# Single mutations in a minibinder against a Rotaria RNase H type-1 domain-containing protein

Target sequence: MTPKSYTICITHVNIYAIPSVEIDKPINQVFPSIEERKLICYCDGSYSHSMQIGHSGFRTSNGMCRVHFFSPRDPKNGSTDTEVLAAYLAIQYALEKHYNTLIIYTDNSKVEQLLKRPREKDTINYSNFFQILNQYQNQKGNNSIQVVRVRGHTSKSEQKKCRIKYEFAKIDQIVRKRTRQYIKRWCISFKQTYYYYYYWSRPVHNSYCTYRVFGYYIEGIRLRNGVTL

Starting binder sequence: MTLEEFLKSIKKIKSIEDSKERRKAIDSLKKELTKGRKQLIKKSEAIMKSKDVSEEEKEEIKEEFKSYFIMFKIFMIFDGQYWDKEE

Predicted complex (target, then binder):
């Protein structure tokens, strides 16, 4: 039986409380005039559908980087919600550091929609996002946040020619690497447990099954090596 | 370790405010789960060699592995909440 019906009740993803790894440059600039406190954030996420976890993060133009572990409330929207959390983190950081203007670069259409033309159902489904967005706009003005849609998968040649594409590729690499590292930390545990569960769950024809367990759950017993995840 | 015992341990660890103490408790729970899984694997390997295993015994060991799979999934998510925390 797959565990797809259970809810992650023991841990709530509280996007207000950000446990994150700061990858700062040695100099966090605090000294431009207050009138020029503009923040540029390149936001991205990486989500493993099979493992139902990922990482969300942003990188600033002055080299600041934050990455946050993500586990969705609803796995069906996990990829999109990973991206929305990345934008949430950028707004939270801009509030925390008192930036007057925030520019968010994203390759995600939902993030763009939420910031430009939210639907009524979005304000319900993403209420925590709108809470922090409203808090920021109430303090800094309705025109204090801009979103710019960017293309995600660019070549090294393109990145050399465009600072925005370069910076976006950097945060993309970071969140993907963190997600792979975290999955690797757990894959042996799942592989061993899954192997024996599978052995006892089916008719035995005197054979043992070997699995690759990058993201396979009980629910995905018929799922193989990520092909049908 | 049972799923119920595991969930009680998670609740206890959530209440720990000191991040270093909490990390130690998480690591200790991981060791306990790993030990329990190793014991279950030993039990499973012994049963695989036996020809007189009842259907009830097969179902029991299957449910035990399912329980550990669920516990490891929950634990992975729980640990992740604190994995990226830095200080």
């Amino acid at each position: 039986m797959t565990p797809k019906s259970y809810t992650i009740c023991i841990t709530h993803v509280n996007i207000y409380a950000i446990p994150s790894v700061e990858i700062d440059k040695p100099i966090n600039q605090v000294f431009p005039s207050i009138e020029e406190r503009k923040l540029i954030c390149y936001c991205d996420g990486s989500y493993s559908h099979s493992m139902q976890i990922g990482h969300s993060g942003f990188r600033t133009s002055n080299g600041m980087c934050r990455v946050h572990f993500f586990s969705p409330r609803d796995p069906k929207n996990g990829s999109t919600d990973t991206e929305v959390l990345a934008a949430y983190l950028a707004i939270q950081y801009a509030l925390e550091k008192h930036y007057n203007t925030l520019i968010i670069y994203t390759d995600n259409s939902k993030v763009e929609q939420l910031l430009k033309r939210p639907r009524e159902k979005d304000t319900i489904n993403y209420s925590n996002f709108f809470q922090i967005l409203n808090q920021y706009q109430n303090q800094k003005g309705n025109n204090s946040i801009q979103v710019v849609r960017v293309r995600g998968h660019t070549s090294k040649s393109e990145q050399k020619k465009c600072r925005i594409k370069y910076e976006f590729a950097k945060i993309d690499q970071i969140v993907r690497k963190r997600t792979r590292q975290y999955i690797k930390r757990w894959c042996i545990s799942f592989k061993q447990t899954y192997y024996y569960y599978y052995y006892w769950s089916r008719p035995v024809h005197n054979s043992y099954c070997t699995y690759r367990v990058f993201g396979y759950y009980i629910e995905g017993i018929r799922l193989r090596n990520g092909v049908t995840l | 370790m049972t799923l119920e015992e595991f969930l009680k341990s998670i609740k206890k660890i959530k209440s720990i405010e000191d991040s270093k103490e909490r990390r130690k408790a998480i690591d200790s729970l991981k060791k306990e789960l790993t030990k329990g899984r190793k014991q279950l694997i030993k039990k499973s390997e012994a049963i695989m060699k036996s020809k007189d295993v009842s259907e009830e015994e097969k179902e029991e060991i299957k449910e035990e592995f399912k329980s550990y799979f669920i516990m490891f999934k929950i634990f992975m998510i729980f640990d992740g909440q604190y994995w990226d925390k830095e200080e």

The target was an RNase H type-1 domain-containing protein from Rotaria, possibly a single domain of it. The site lay mainly along a helical stretch rich in aromatic residues, including Tyr182, Trp186, Phe190, Tyr196, Tyr197 and Trp200, with Arg178 and Arg185 toward one end. The 87-residue binder met it chiefly through its second and third helices.

Nothing was tested at the bench, and all structures and effects on binding were computed. Each round introduced one mutation into the parent sequence, meaning the best design at that point.

## 1. p.Trp83Gln

The p.Trp83Gln binder was predicted to bind about as strongly as the parent sequence, which was retained. In helix 3, the tryptophan had rested against the target's Tyr182 and Arg185. Glutamine kept the Tyr182 contact and formed a hydrogen bond to the target's His55 as the pose shifted. The new polar contact may have offset the loss of aromatic surface.

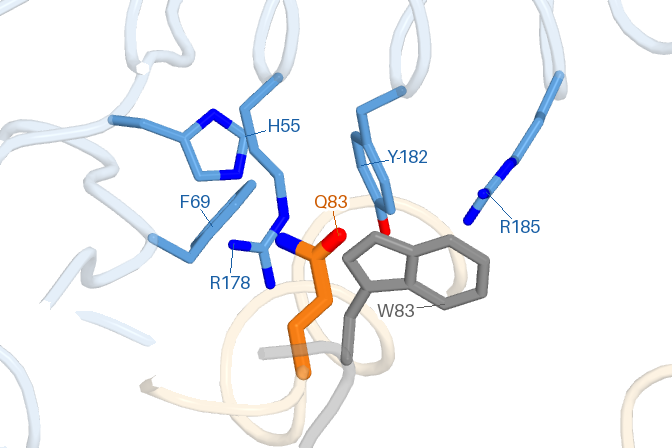
The p.Trp83Gln site, with the old side chain in gray, the new one in orange and target residues, including His55, Tyr182 and Arg185, in blue. In every panel, a dashed line is a polar contact in that particular model; some don't hold up in repeat predictions, and the text doesn't count them.

## 2. p.Gly80Trp

The computed verdict on p.Gly80Trp was a large loss, and the mutation was discarded. This helix 3 glycine had made a backbone hydrogen bond to the target's Tyr182, whereas the variant could not be placed with confidence. Such a close approach probably left no room for an indole ring.

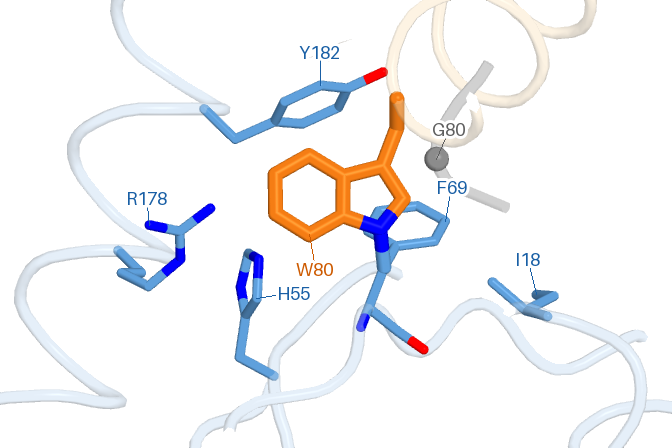
The p.Gly80Trp site, with target His55, Phe69, Arg178 and Tyr182.

## 3. p.Ile61Gln

With p.Ile61Gln, the binder was expected to bind less readily, so the parent sequence stood. The isoleucine, in helix 3, had lain against the target's Trp200. Glutamine found no stable partner, the pose moved, and binder Arg37 lost a hydrogen bond to target Ser189. A polar amide was apparently a poor replacement for a hydrophobic group beside this ring.

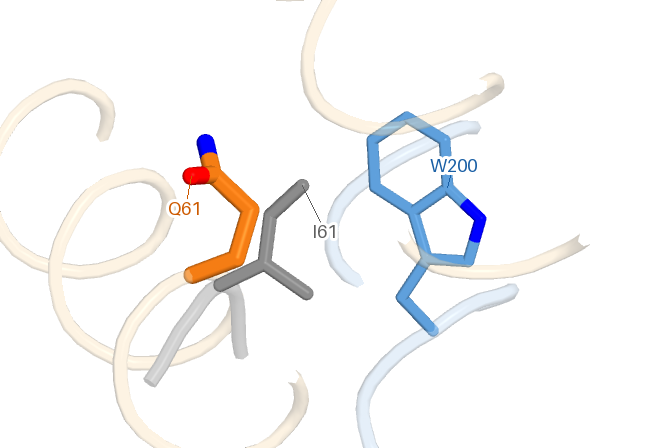
The p.Ile61Gln site, with target Trp200.

## 4. p.Phe75Tyr

Predicted binding worsened with p.Phe75Tyr, which was not kept. The helix 3 phenylalanine had packed against the target's Trp186, and the variant gave no reliable pose from which to read contacts. Tyrosine adds only a hydroxyl, suggesting that extra length or polarity was unwelcome here.

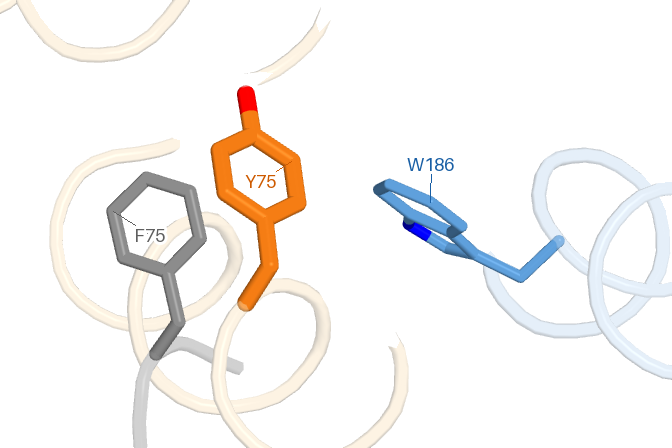
The p.Phe75Tyr site, with target Trp186.

## 5. p.Ile41Tyr

With p.Ile41Tyr in place, the modelled binder fell far short of the parent sequence, and the isoleucine stayed. From helix 2, it had contacted the target's Tyr196. The variant's position on the target was uncertain, but a plausible reading was that a long, rigid ring could not fit the space of a compact aliphatic side chain.

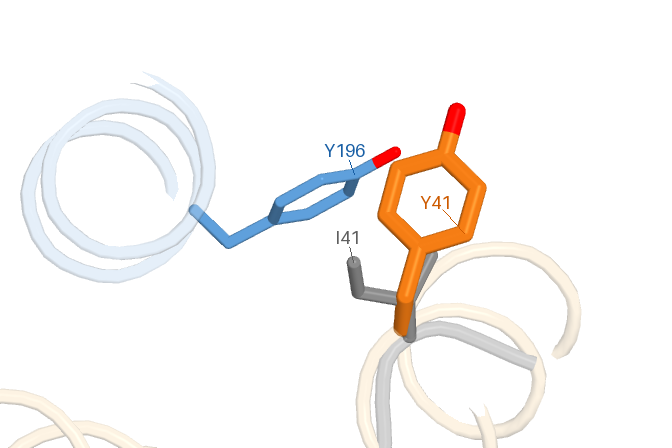
The p.Ile41Tyr variant laid onto the earlier design's pose, with target Tyr196.

## 6. p.Phe65Arg

The p.Phe65Arg binder was predicted to bind far more weakly than the parent sequence and was set aside. The phenylalanine had projected from helix 3 against three target aromatics, Tyr196, Tyr197 and Trp200. No dependable pose emerged with arginine. Although arginine can stack on rings, this cluster seemed to require a nonpolar partner.

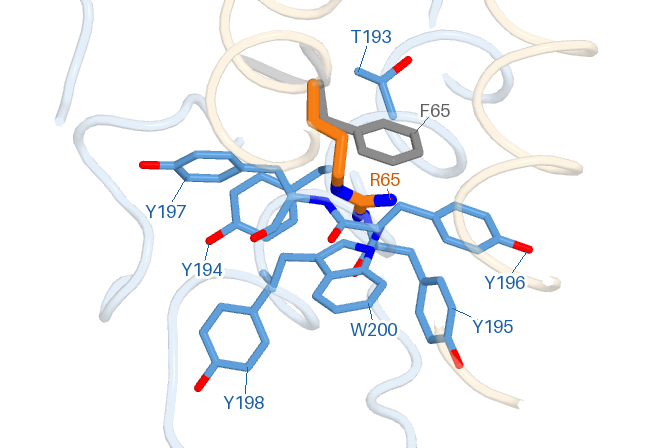
The p.Phe65Arg variant laid onto the earlier design's pose, with target residues including Tyr196, Tyr197 and Trp200.

## 7. p.Asp79Glu

For p.Asp79Glu, the computed verdict was a gain, and the variant became the parent sequence. The helix 3 aspartate had formed a hydrogen bond to target Tyr182 and a salt bridge with Arg185, while touching Trp186. In a shifted pose, glutamate preserved all three interactions and added a hydrogen bond to Trp186 and packing against Arg185. Its extra methylene probably brought the carboxylate within reach of more partners.

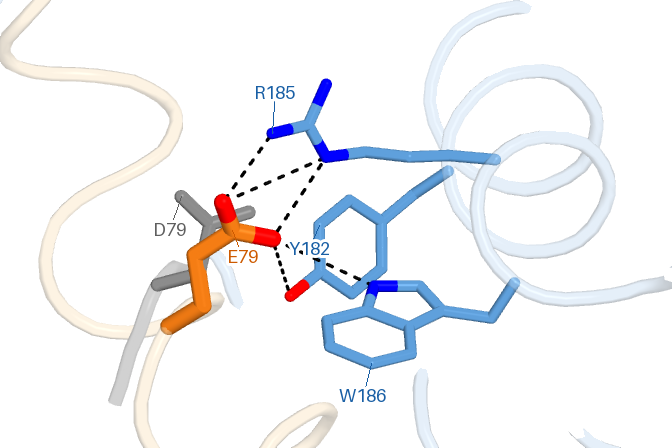
The p.Asp79Glu site, with target Tyr182, Arg185 and Trp186.

## 8. p.Glu86Trp

After p.Glu86Trp, the binder was expected to bind much as before, and the glutamate was retained. Neither residue made a lasting target contact from this loop near the binder's C terminus. A few contacts lapsed elsewhere, including those of binder Asp84 with target Val67 and binder Glu87 with target Arg178, at no evident cost. A large hydrophobic group seemed to offer little without a surface to rest on.

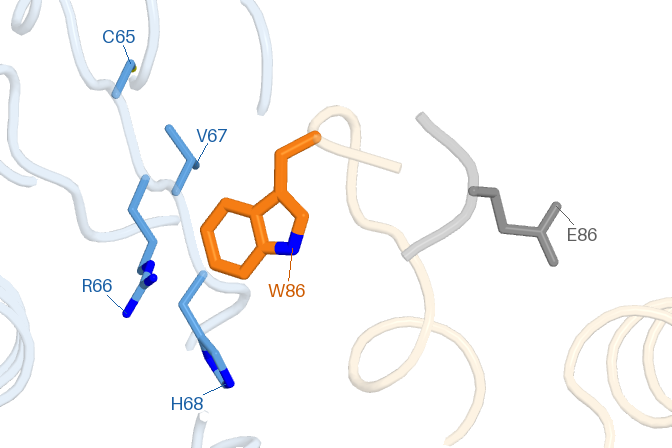
The p.Glu86Trp site, with the old binder laid onto the new pose and target Cys65, Arg66, Val67 and His68.

## 9. p.Lys66Ile

Predicted binding declined with p.Lys66Ile, and the mutation was dropped. Both side chains reached the target's Tyr197 from helix 3. Binder Asp84 and Glu87 lost the same contacts as in the previous round, where binding had seemed unaffected, so the contacts did not explain the result. Lysine's length, flexibility or charge may have suited the tyrosine better than a short, branched chain.

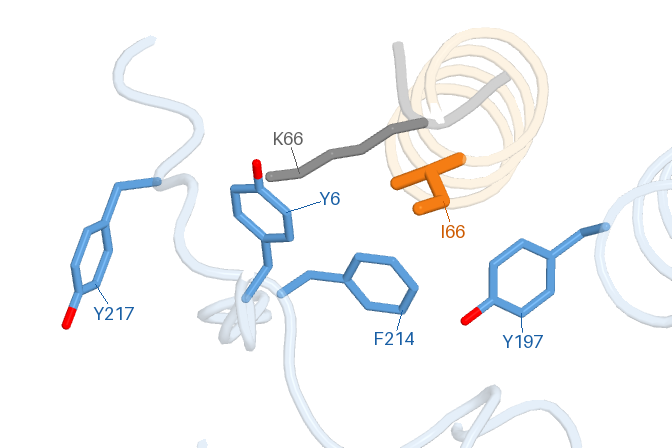
The p.Lys66Ile site, with target Tyr6, Tyr197, Phe214 and Tyr217.

## 10. p.Ile61Met

Carrying p.Ile61Met, the modelled binder outperformed the parent sequence and replaced it. Methionine maintained the isoleucine's contact with target Trp200, and Val53, in a binder loop, now met the same ring, although binder Glu87 lost its salt bridge to target Arg178. Taken with the glutamine result, this suggested that position 61 needed a hydrophobic side chain, and that a flexible one settled better against the indole.

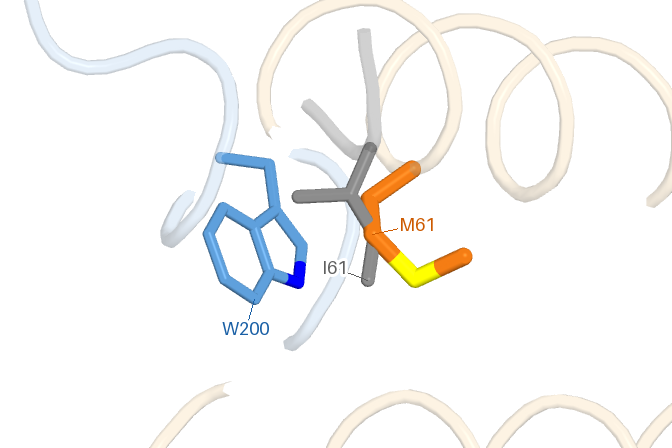
The p.Ile61Met site, with target Trp200.

## 11. p.Phe75Trp

The p.Phe75Trp binder was predicted to bind more weakly than the parent sequence and was not pursued. Tryptophan still touched target Trp186, but the pose changed. Binder Met76 lost contact with target Ile53, and binder Arg37 lost a hydrogen bond to target Ser189, while new polar contacts appeared near the binder's C terminus. Like tyrosine, tryptophan is larger and more polar than phenylalanine, and either property could have disturbed the fit.

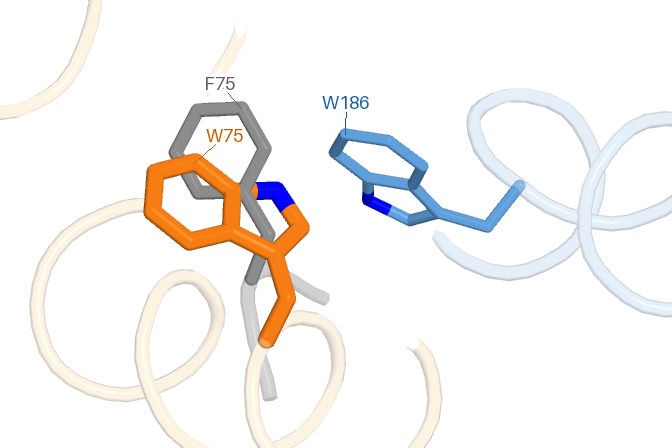
The p.Phe75Trp site, with target Trp186.

## 12. p.Lys58Arg

The computed verdict on p.Lys58Arg was neutral, leaving the parent sequence unchanged. Both long, basic side chains lay against the target's Trp200 from helix 3. Arginine also donated a hydrogen bond to the backbone of target Arg202, but a bond at the edge of the site, presumably competing with water, appeared to add little.

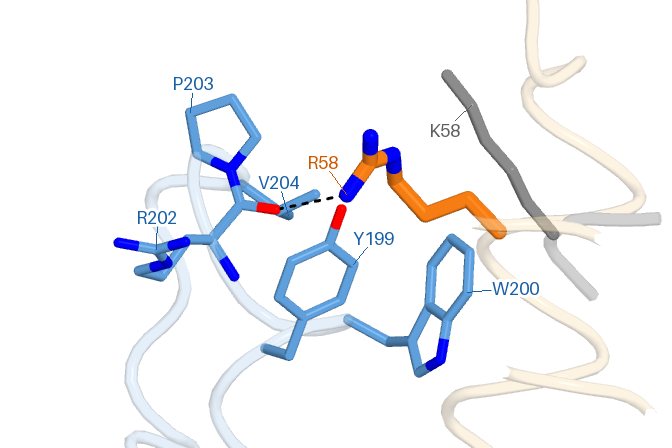
The p.Lys58Arg site, with target residues including Trp200 and Arg202.

## 13. p.Arg37Ala

Once p.Arg37Ala was introduced, the binder was expected to bind less readily, so arginine was kept. From helix 2, it had packed against target Ser189 and made hydrogen bonds to Ser189 and Gln192. Alanine reached neither, and in the altered pose binder Phe72 exchanged target Phe190 for Thr193. The arginine's polar contacts probably helped to hold the binder in register.

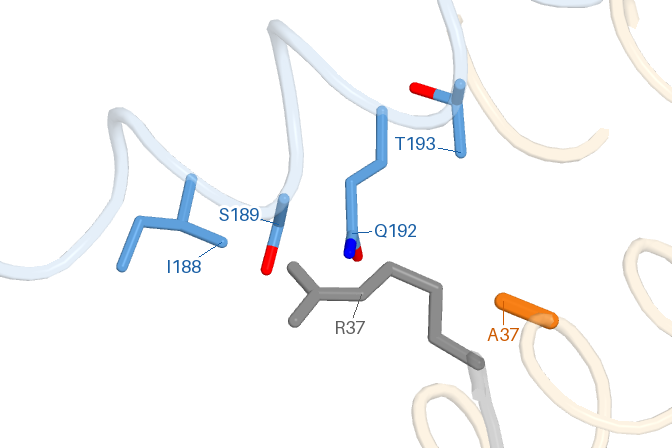
The p.Arg37Ala site, with target Ile188, Ser189, Gln192 and Thr193.

## 14. p.Phe65His

Predicted binding worsened sharply with p.Phe65His, and the variant was rejected. Histidine still met the target's Tyr196, Tyr197 and Trp200, but the pose shifted, separating binder Lys62 from target Tyr197 and binder Phe72 from target Phe190. Keeping the same neighbours was evidently not enough. As with arginine, the likely difficulty was a polar group where the cluster favored a hydrophobic ring.

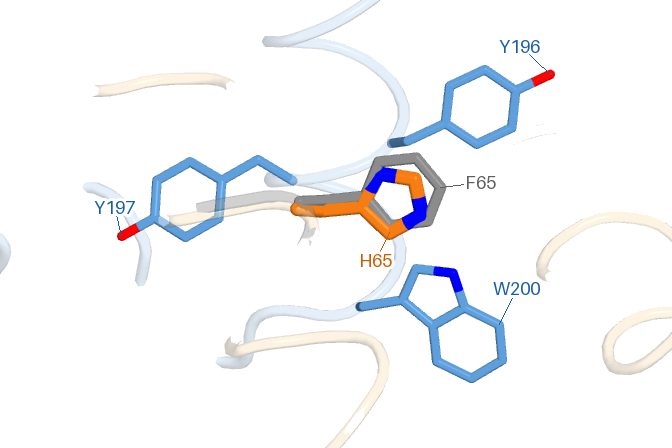
The p.Phe65His site, with the old binder laid onto the new pose and target Tyr196, Tyr197 and Trp200.

## 15. p.Leu7Val

With p.Leu7Val in place, the modelled binder roughly matched the parent sequence, which was again retained. The helix 1 leucine had only grazed the target's Ile8, and the shorter valine made no consistent contact. So marginal an interaction probably had little to contribute.

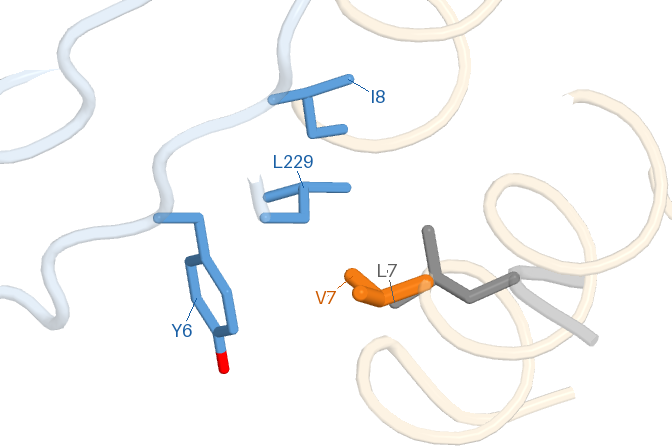
The p.Leu7Val site, with target Tyr6, Ile8 and Leu229.

## 16. p.Phe75Tyr

Tried again, now alongside Met61 and Glu79, p.Phe75Tyr was predicted to bind more weakly than the parent sequence and was discarded. This time a pose was obtained, in which tyrosine kept the contact with target Trp186 but the binder was displaced. Binder Glu79 no longer packed against Trp186, nor binder Phe72 against target Ser189, although binder Arg37 gained a hydrogen bond to target Thr193. This supported the inference that added bulk or polarity at position 75 unsettled the surrounding contacts.

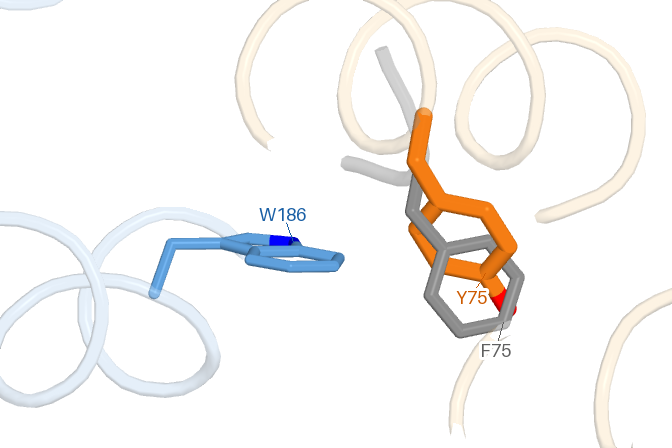
The p.Phe75Tyr site, with target Trp186.

## 17. p.Asp84Ser

The computed verdict on p.Asp84Ser was a gain, and the mutation was carried forward. In the binder's C-terminal loop, aspartate had made a hydrogen bond to target His55, a contact with Val67 and a salt bridge with Arg178. Serine merely brushed the target's His55, Phe69 and Arg178, while binder Lys66 gained a contact with target Ile218. These changes did not readily explain the improvement. The aspartate's interactions may not have repaid the cost of stripping water from its charge.

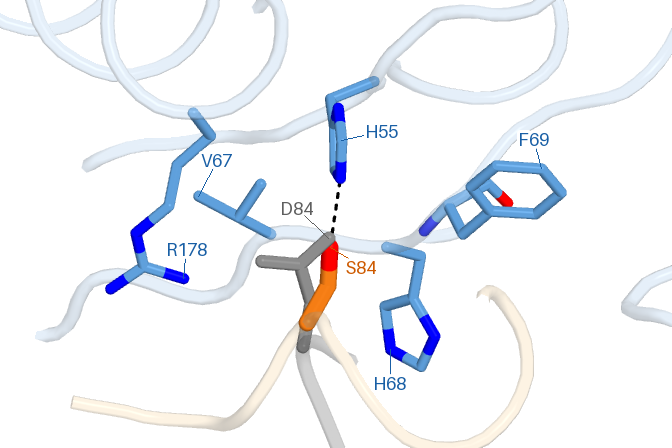
The p.Asp84Ser site, with target His55, Val67, His68, Phe69 and Arg178.

## The final design and the preferences of the site

Final binder sequence: MTLEEFLKSIKKIKSIEDSKERRKAIDSLKKELTKGRKQLIKKSEAIMKSKDVSEEEKEEMKEEFKSYFIMFKIFMIFEGQYWSKEE

The best design combined p.Ile61Met, p.Asp79Glu and p.Asp84Ser. It was predicted to bind far better than the starting design, with a confidently modelled interface.

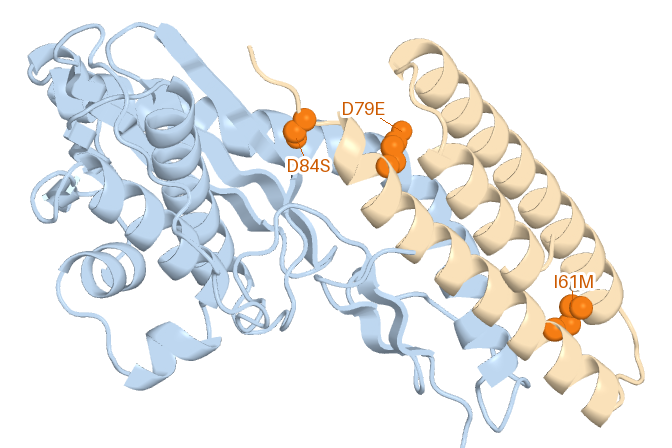
The final complex, with the target in pale blue, the binder in pale orange and the side chains that differ from the start as orange spheres.

The predictions favored close hydrophobic packing around the target's Tyr196, Tyr197 and Trp200. On the binder, this meant phenylalanine at position 65, compact isoleucine at 41 and methionine at 61, with lysine preferred to isoleucine at 66. Binder Met48, Phe69, Phe72 and Met76 also covered the aromatic face of the target helix, although they were never varied.

Around the target's Tyr182, Arg185 and Trp186, the predictions favored phenylalanine at binder position 75, glycine at 80 and glutamate at 79, whose carboxylate could reach all three residues. Arginine at 37 supplied hydrogen bonds to target Ser189 and Gln192. At 84, small, neutral serine was preferred to aspartate despite the lost salt bridge. The substitutions tried at binder positions 7, 58, 83 and 86 made little predicted difference.

The changes to avoid, according to the predictions, were polar side chains at binder positions 61 and 65, larger rings at 75, bulky aromatics at 41 and 80, and removal of the arginine side chain at 37.